Recognition of an ArsR-family regulator by a designed nanobody

The target was a DNA-binding transcriptional regulator of the ArsR family from Sphingomonas, and the binder was a nanobody of 118 residues.

Target sequence: MTKHRHQLAALDSDFLKVLAGRTRIMLLWELYEGEKSVGDVAKAINIQDTAASQQLSILKAAGLVSTRREGQRTFYSLVNEDARQLLAAVREMTMKSEAEAVE

Starting design: QVQLVESGGGLVQAGGSLRLSCAASGSNLSDFDNGWYRQAPGKERELVAAILPEGGITYYADSVKGRFTISRDNAKNTVYLQMNSLKPEDTAVYYCAAYDDTPKGTYWGQGTQVTVSS

Co-folded model of the target and the binder:
Amino acid sequence: MTKHRHQLAALDSDFLKVLAGRTRIMLLWELYEGEKSVGDVAKAINIQDTAASQQLSILKAAGLVSTRREGQRTFYSLVNEDARQLLAAVREMTMKSEAEAVE
Amino acid sequence: QVQLVESGGGLVQAGGSLRLSCAASGSNLSDFDNGWYRQAPGKERELVAAILPEGGITYYADSVKGRFTISRDNAKNTVYLQMNSLKPEDTAVYYCAAYDDTPKGTYWGQGTQVTVSS
Repeated sequence: MTKHRHQLAALDSDFLKVLAGRTRIMLLWELYEGEKSVGDVAKAINIQDTAASQQLSILKAAGLVSTRREGQRTFYSLVNEDARQLLAAVREMTMKSEAEAVE
Repeated sequence: QVQLVESGGGLVQAGGSLRLSCAASGSNLSDFDNGWYRQAPGKERELVAAILPEGGITYYADSVKGRFTISRDNAKNTVYLQMNSLKPEDTAVYYCAAYDDTPKGTYWGQGTQVTVSS
């Protein structure tokens, strides 16, 4: 029981930590509505292609995004439904908190 | 300014092992996403393994899972890649990387050659 609880907490922590990177969050939001190439997503969030590629590789290894090749171009898409749900929940919370701060 | 220096590459027979080291100066690696990447001739640079800040969460490419282990020694400011059960397909230049979560973002080492003969 205690060992199982520690294992679950570790998994929860790992999931949250991979999502906690500012660049990784921005990349996931760019992919939220559909796939994009490395160049398109890098341009959208104003970072260098190599940084986007490196961070997307981490997200892919973490099982959050997948790739599709079309010719010489690689497209990334957000495929992890738990990540999608968490992103939406967090955005809703931050939007609600921002609205309540206006008095 | 961050500098990364890889070492430990070389020629090894298939089934053998190598340990790569990436020593950093100019910043503490524990604050960065750290990783090992590799590039074979005519191919794109690909992620091999990554280790994140605090807690040391690791990720691996499917092609190396169970064979390679990334680790970090914060006291030595060094990231390691233990490579076991090496295959000819692992032949590549291996690069250490550190990403500091800024738009400019990534610091790279100069690379170390790993050659696996059959």

Every structure and binding outcome described here came from computation, not experiment. Residues are numbered sequentially along each chain, without an antibody numbering scheme.

The starting design lay against a mostly helical surface. In CDR1, D33 formed a salt bridge with target R24 and a hydrogen bond to target Q55. In CDR2, A50, L52 and Y59 covered a hydrophobic patch made by target V18, I58, A61 and A62. In CDR3, Y99 and D101 converged on target T23, while T106 hydrogen-bonded to target Q54. The framework also took part: Y37 and L47 rested on target Q54 and S57, and E44 paired with target R69.

Each mutant was built from, and compared with, the best design so far, called the reference. Mutations always refer to the binder.

1. The predicted effect of E54Q on binding was neutral. The CDR2 glutamate had hydrogen-bonded to target K17 through its backbone, whereas the glutamine only grazed that lysine. Neither this bond nor the negative charge seemed to contribute much, and the starting design remained the reference.

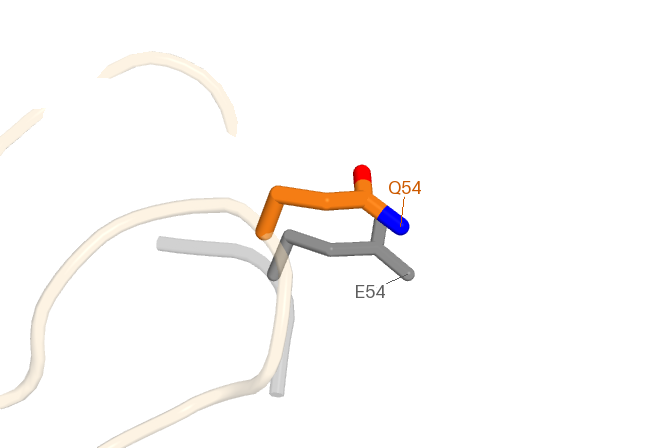
The site of E54Q, with the old side chain gray and the new one orange; target residues, blue in the close-ups, are too distant to appear here. Throughout, dashed lines are the polar contacts of just the one model drawn; the discussion ignores those that don't recur across predictions.

2. The L52W mutant was predicted to lose much of its affinity. Leucine had fitted against target V18 and I58, but with tryptophan the binder could not be placed reliably. The indole was probably too bulky for that space, despite its hydrophobic character.

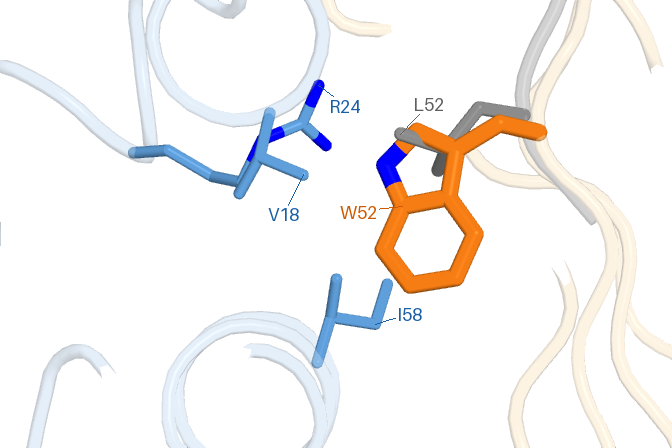
L52W with target V18, R24 and I58.

3. Y99P was expected to bind far more weakly than the reference. The tyrosine had hydrogen-bonded to target T23 and lain against T23, A51 and Q55; the mutant gave no dependable complex. Proline lacks the reach of the aromatic ring and restricts the backbone, and either change could have unsettled CDR3.

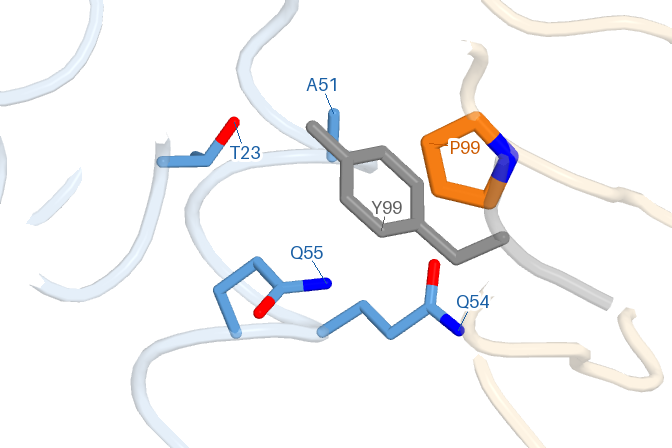
Y99P with target T23, A51, Q54 and Q55.

4. For D33Y+T102K, computed binding deteriorated sharply, and no clear binding mode emerged. Binder D33 had engaged target R24 and Q55, whereas binder T102 had made no lasting contact. Loss of the salt bridge was the likelier cause, although the two mutations were not tested separately.

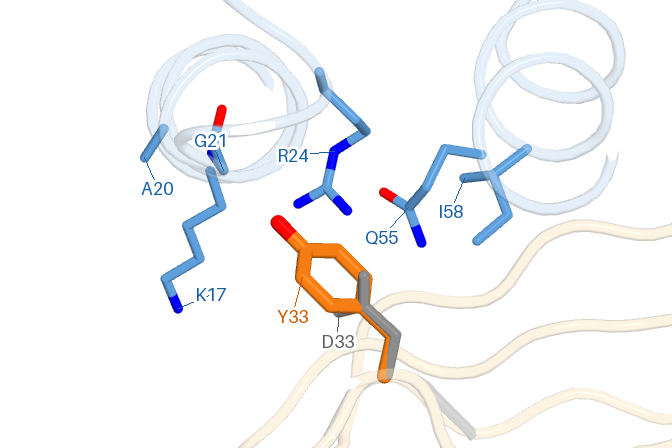
D33Y, laid onto the earlier design's pose, with target residues including R24, Q55 and I58.

5. T106D improved the predicted affinity over the reference. The threonine's hydrogen bond to target Q54 gave way to bonds from aspartate to target Q48 and T50, with packing against T50 and A51. These residues lie at the start of a helix, where a carboxylate is often well accommodated. Binder P103 and K104 also gained contacts with target Q48, and binder Y37 bonded to the backbone of target Q54. This mutant became the reference.

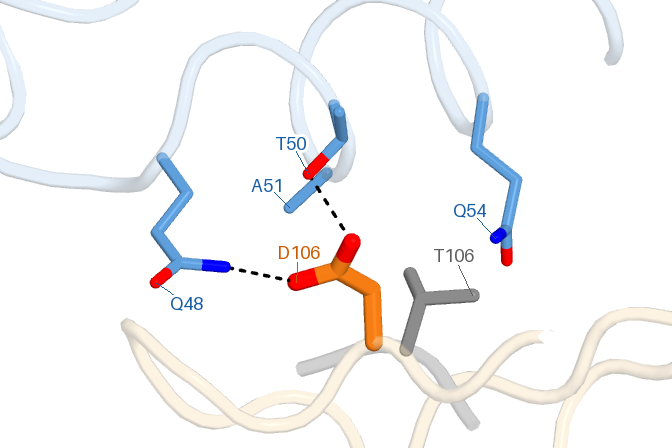
T106D with target Q48, T50, A51 and Q54.

6. With E54V, the modelled binder gripped the target about as well as before. Valine packed against target K17, which the glutamate only brushed in this reference. That small added contact appeared to be worth little by itself, and the reference was unchanged.

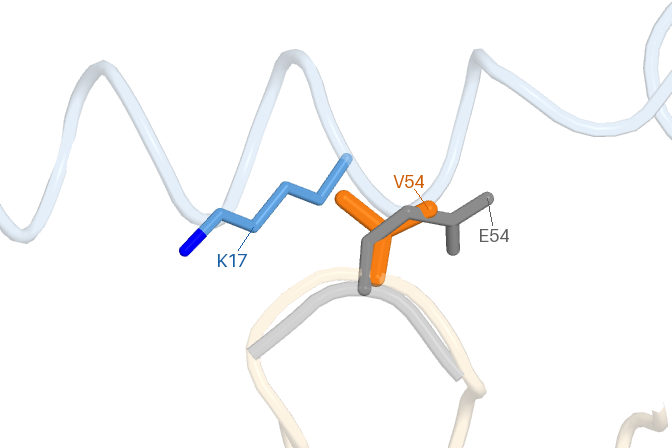
E54V beside target K17.

7. The computed effect of D33L+A50G+K104R+D106L was strongly negative, leaving no trustworthy bound structure. Leucines replaced both the aspartate paired with target R24 and the one bonded to target Q48 and T50, while glycine removed a methyl group from beside target I58. The lost polar interactions offered a plausible explanation, but no single mutation could be blamed.

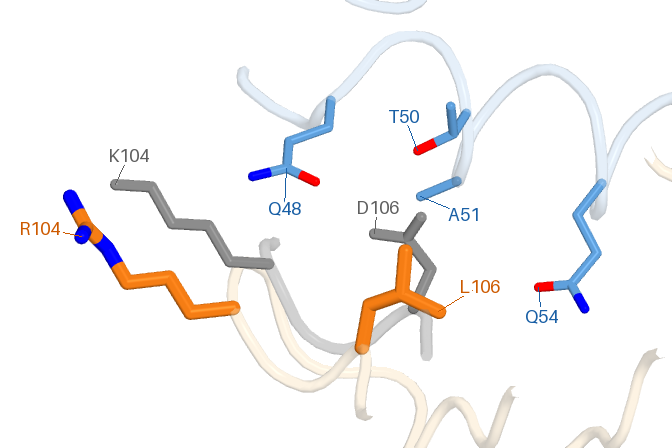
D106L and K104R with target Q48, T50, A51 and Q54.

8. The I57M+Y59D mutant was predicted to suffer a large loss of affinity, and its position on the target was uncertain. Binder I57 had touched target D14, and binder Y59 had spanned target V18, I58, A61 and A62. A short, charged aspartate would cover that nonpolar patch poorly and be costly to bury, though the methionine may also have contributed.

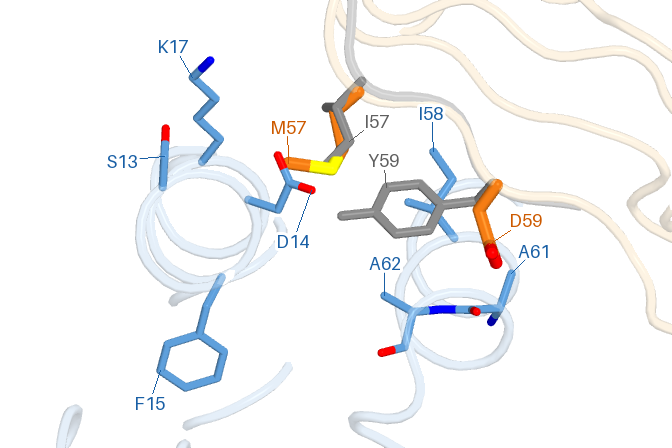
Y59D and I57M, laid onto the earlier design's pose, with target residues including D14, I58, A61 and A62.

9. A50L+D106S was expected to bind much more weakly than the reference. Leucine still met target I58, but binder Y59 lost its contact with that residue and binder L52 lost one with target R24, which suggested crowding. Serine kept the contact with target A51 and bonded to target Q54 in place of Q48 and T50. Either disturbance could have accounted for the decline.

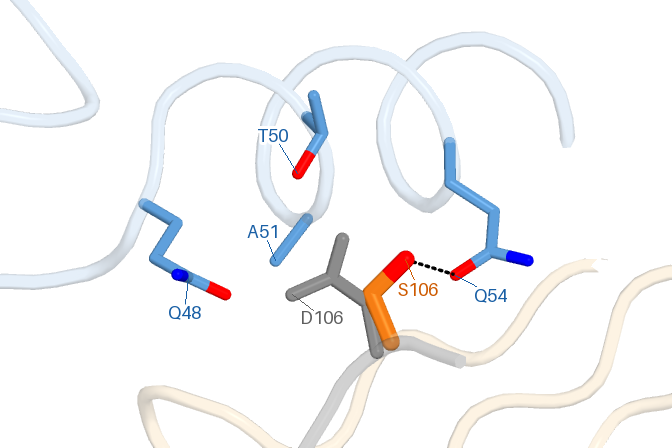
D106S with target Q48, T50, A51 and Q54.

10. For E54V+P103F, modelled binding improved, and both mutations entered the reference. Valine again lay against target K17. The proline had touched target I47 and shared a backbone hydrogen bond with target Q48, whereas phenylalanine found no steady partner. Binder K104 shifted from target Q48 to I47, binder D101 gained target G21, and binder D106 lost its bond to target Q48. Since E54V alone had been neutral, P103F seemed to matter, alone or in combination, but the contacts did not explain why.

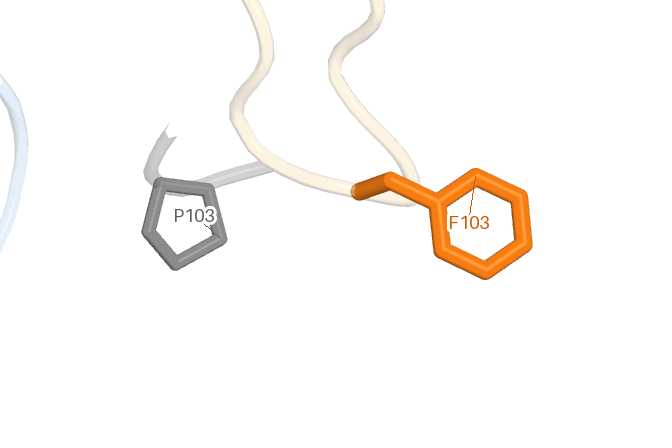
P103F, with the old binder laid onto the new pose and no target residue near enough to draw.

11. K104R retained the predicted affinity of the reference without displacing it. Arginine kept the lysine's contact with target I47, hydrogen-bonded to the backbone of target I45 and reached target R22. The approach of two positive charges may have offset the added contacts.

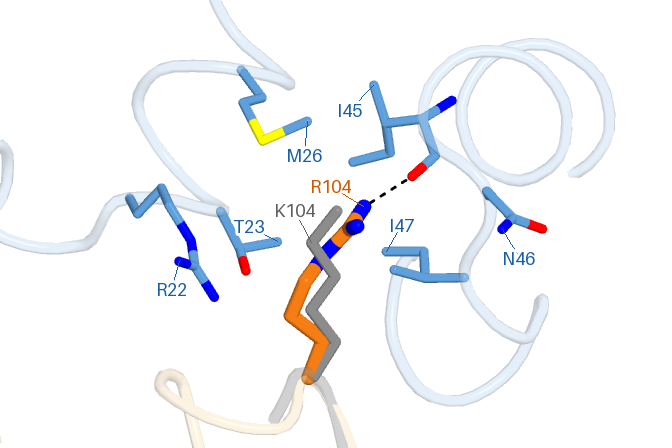
K104R with target residues including R22, I45 and I47.

12. With D101E, the computed grip on the target was about the same, and the reference stood. Glutamate preserved the hydrogen bonds to target T23 and added packing there, but gave up the contact with target G21 and the bond to the backbone of target R22. The site apparently accepted a carboxylate on either length of side chain.

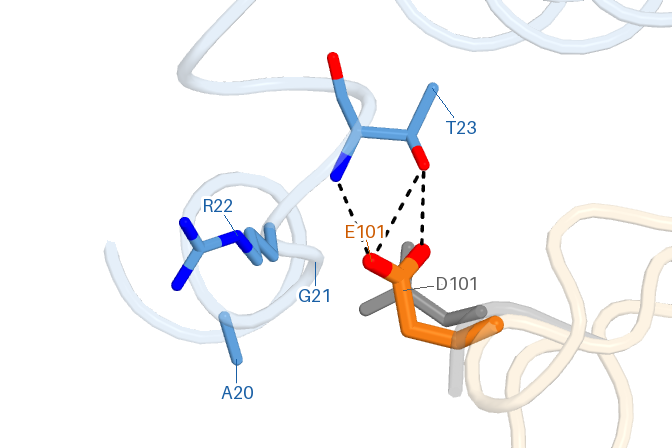
D101E with target A20, G21, R22 and T23.

13. L52F+Y59G+Y99R+D106G had a severely negative effect on predicted binding, and no convincing complex was obtained. The glycines removed a ring from the hydrophobic patch and a carboxylate from beside target T50. Phenylalanine added bulk near target V18 and I58, and arginine replaced the tyrosine at target T23. With four contact sites altered together, their contributions could not be separated.

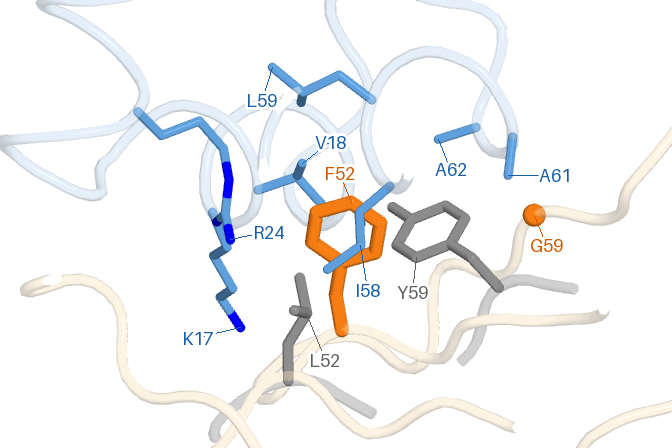
L52F and Y59G with target residues including V18, R24, I58, A61 and A62.

14. The I57A mutant was predicted to keep the affinity of the reference, which stayed in place. Isoleucine had rested on target D14; alanine touched target K17 instead, and binder Y59 gained a hydrogen bond to the backbone of target D14. A large hydrophobic side chain thus seemed unnecessary here.

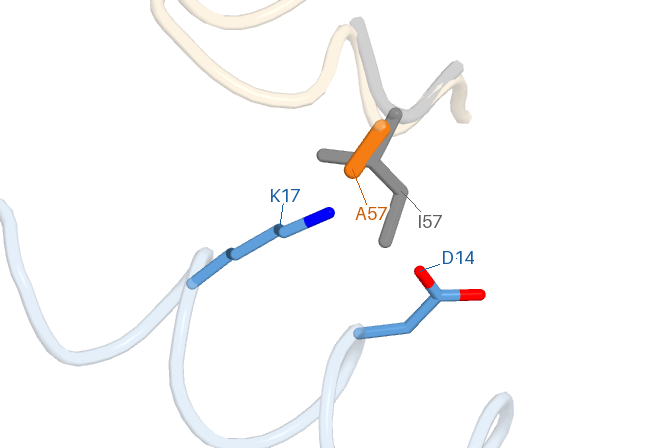
I57A with target D14 and K17.

15. Y99M was expected to bind far less tightly than the reference, and its binding mode was unresolved. Methionine does not constrain the backbone as proline does, so this result pointed to the tyrosine side chain itself. Its flat ring and hydroxyl probably suited target T23, A51 and Q55 in a way that a flexible thioether could not.

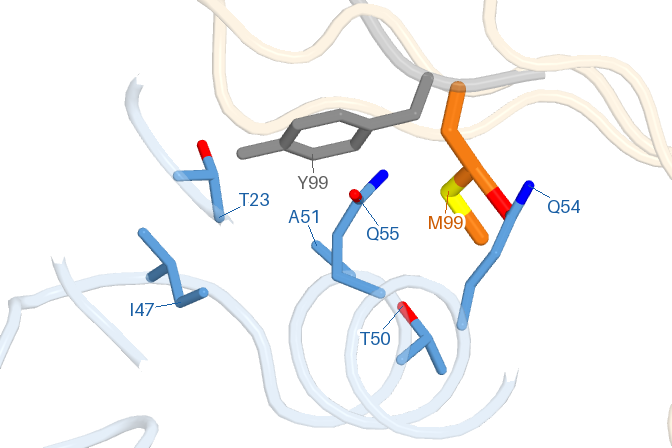
Y99M with target residues including T23, A51 and Q55.

16. For D101W, predicted binding deteriorated greatly, with no reliable placement of the binder. The aspartate had hydrogen-bonded to the backbone of target R22 and T23, in the first turn of a helix. Exposed amide groups there favor an acceptor, which aspartate and glutamate provide and tryptophan's side chain does not. Its bulk may have added to the penalty.

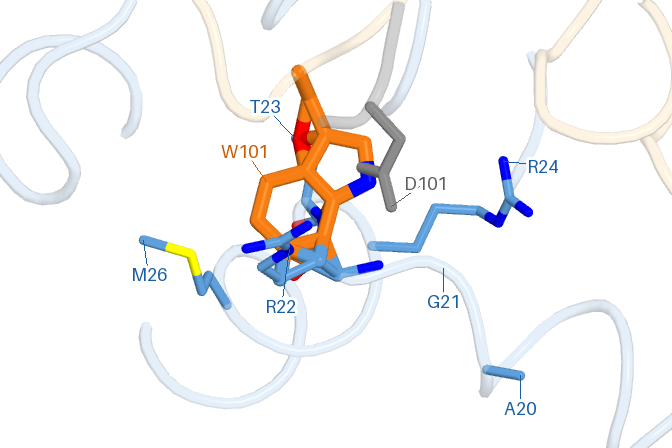
D101W with target residues including G21, R22 and T23.

17. G55K+A98I left the computed affinity much diminished. Before and after mutation, binder position 55 only skimmed target K17, and binder position 98 only skimmed target Q54, so the contacts offered no explanation. Larger side chains might have disturbed the shapes of the loops.

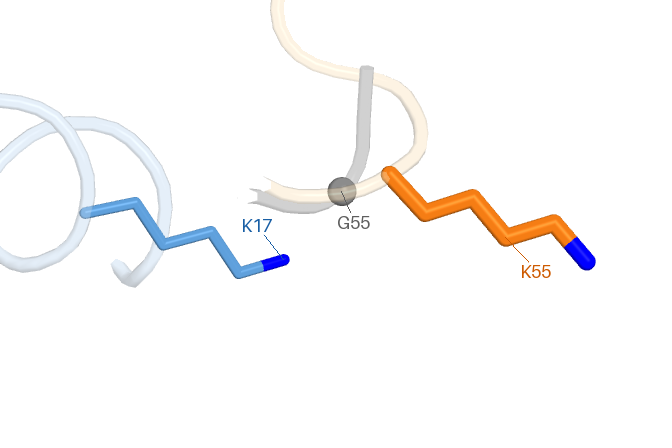
G55K beside target K17.

18. With I57A+D101E+K104R+G105S, the binder was predicted to grip the target better, and it became the reference. Alanine met target K17 in place of D14, glutamate held the hydrogen bonds to target R22 and T23, and arginine added one to the backbone of target I45. Serine, like the glycine before it, made no stable contact. The first three mutations had each been neutral and G105S was never tested alone, so the gain could have reflected the serine, the combination or both.

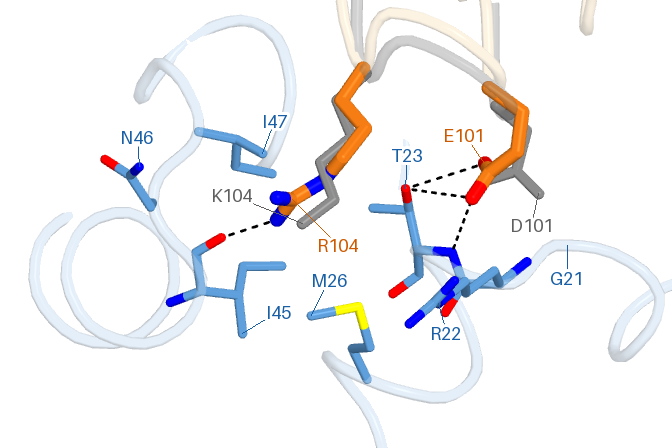
D101E and K104R with target residues including R22, T23, I45 and I47.

19. The modelled effect of F32L+P53A was neutral, and the pair was not adopted. Neither position made a persistent contact with the target, before or after. The backbone of binder A98 gained a hydrogen bond to target Q54, with no evident benefit.

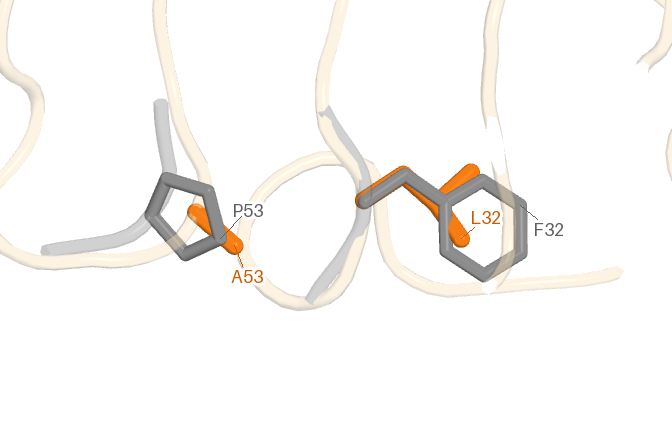
F32L and P53A, with no target residue near enough to draw.

The best design overall was mutant 18, which carried E54V+I57A+D101E+P103F+K104R+G105S+T106D relative to the start. It was predicted to bind far better than the starting design, and its interface was modelled with confidence.

Final design: QVQLVESGGGLVQAGGSLRLSCAASGSNLSDFDNGWYRQAPGKERELVAAILPVGGATYYADSVKGRFTISRDNAKNTVYLQMNSLKPEDTAVYYCAAYDETFRSDYWGQGTQVTVSS

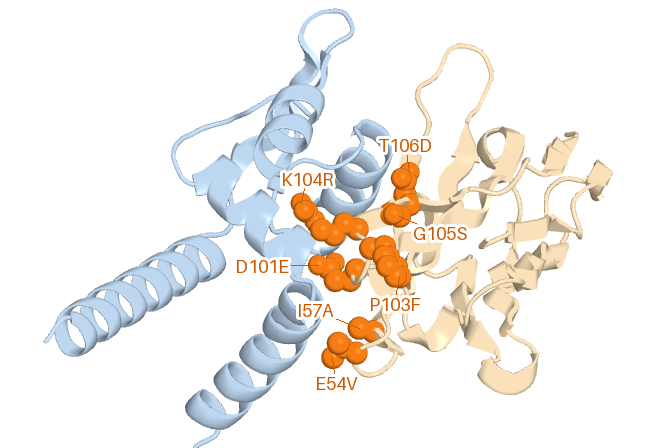
The final complex, with the target pale blue, the binder pale orange and the side chains that differ from the start as orange spheres.

Taken together, the predictions favored three carboxylates on the binder: D33 against target R24, aspartate or glutamate at 101 against target R22 and T23, and D106 beside target T50. They also favored tyrosine at binder position 99 and a closely fitted cover of A50, L52 and Y59 over the target's hydrophobic patch. The evidence for positions 33, 50 and 59 came only from contacts and combined mutations. Framework residues Y37, E44 and L47 completed the interface but were never varied.

Binder positions 54, 57 and 104 tolerated substitution, and the best design carried valine, alanine and arginine there, alongside F103 and S105, which had no steady target contact. The predictions argued against tryptophan at binder position 52 or 101 and against replacing Y99. Less directly, they disfavored removing the carboxylates at 33 and 106, stripping the ring from 59, and enlarging the small residues at 50, 55 and 98.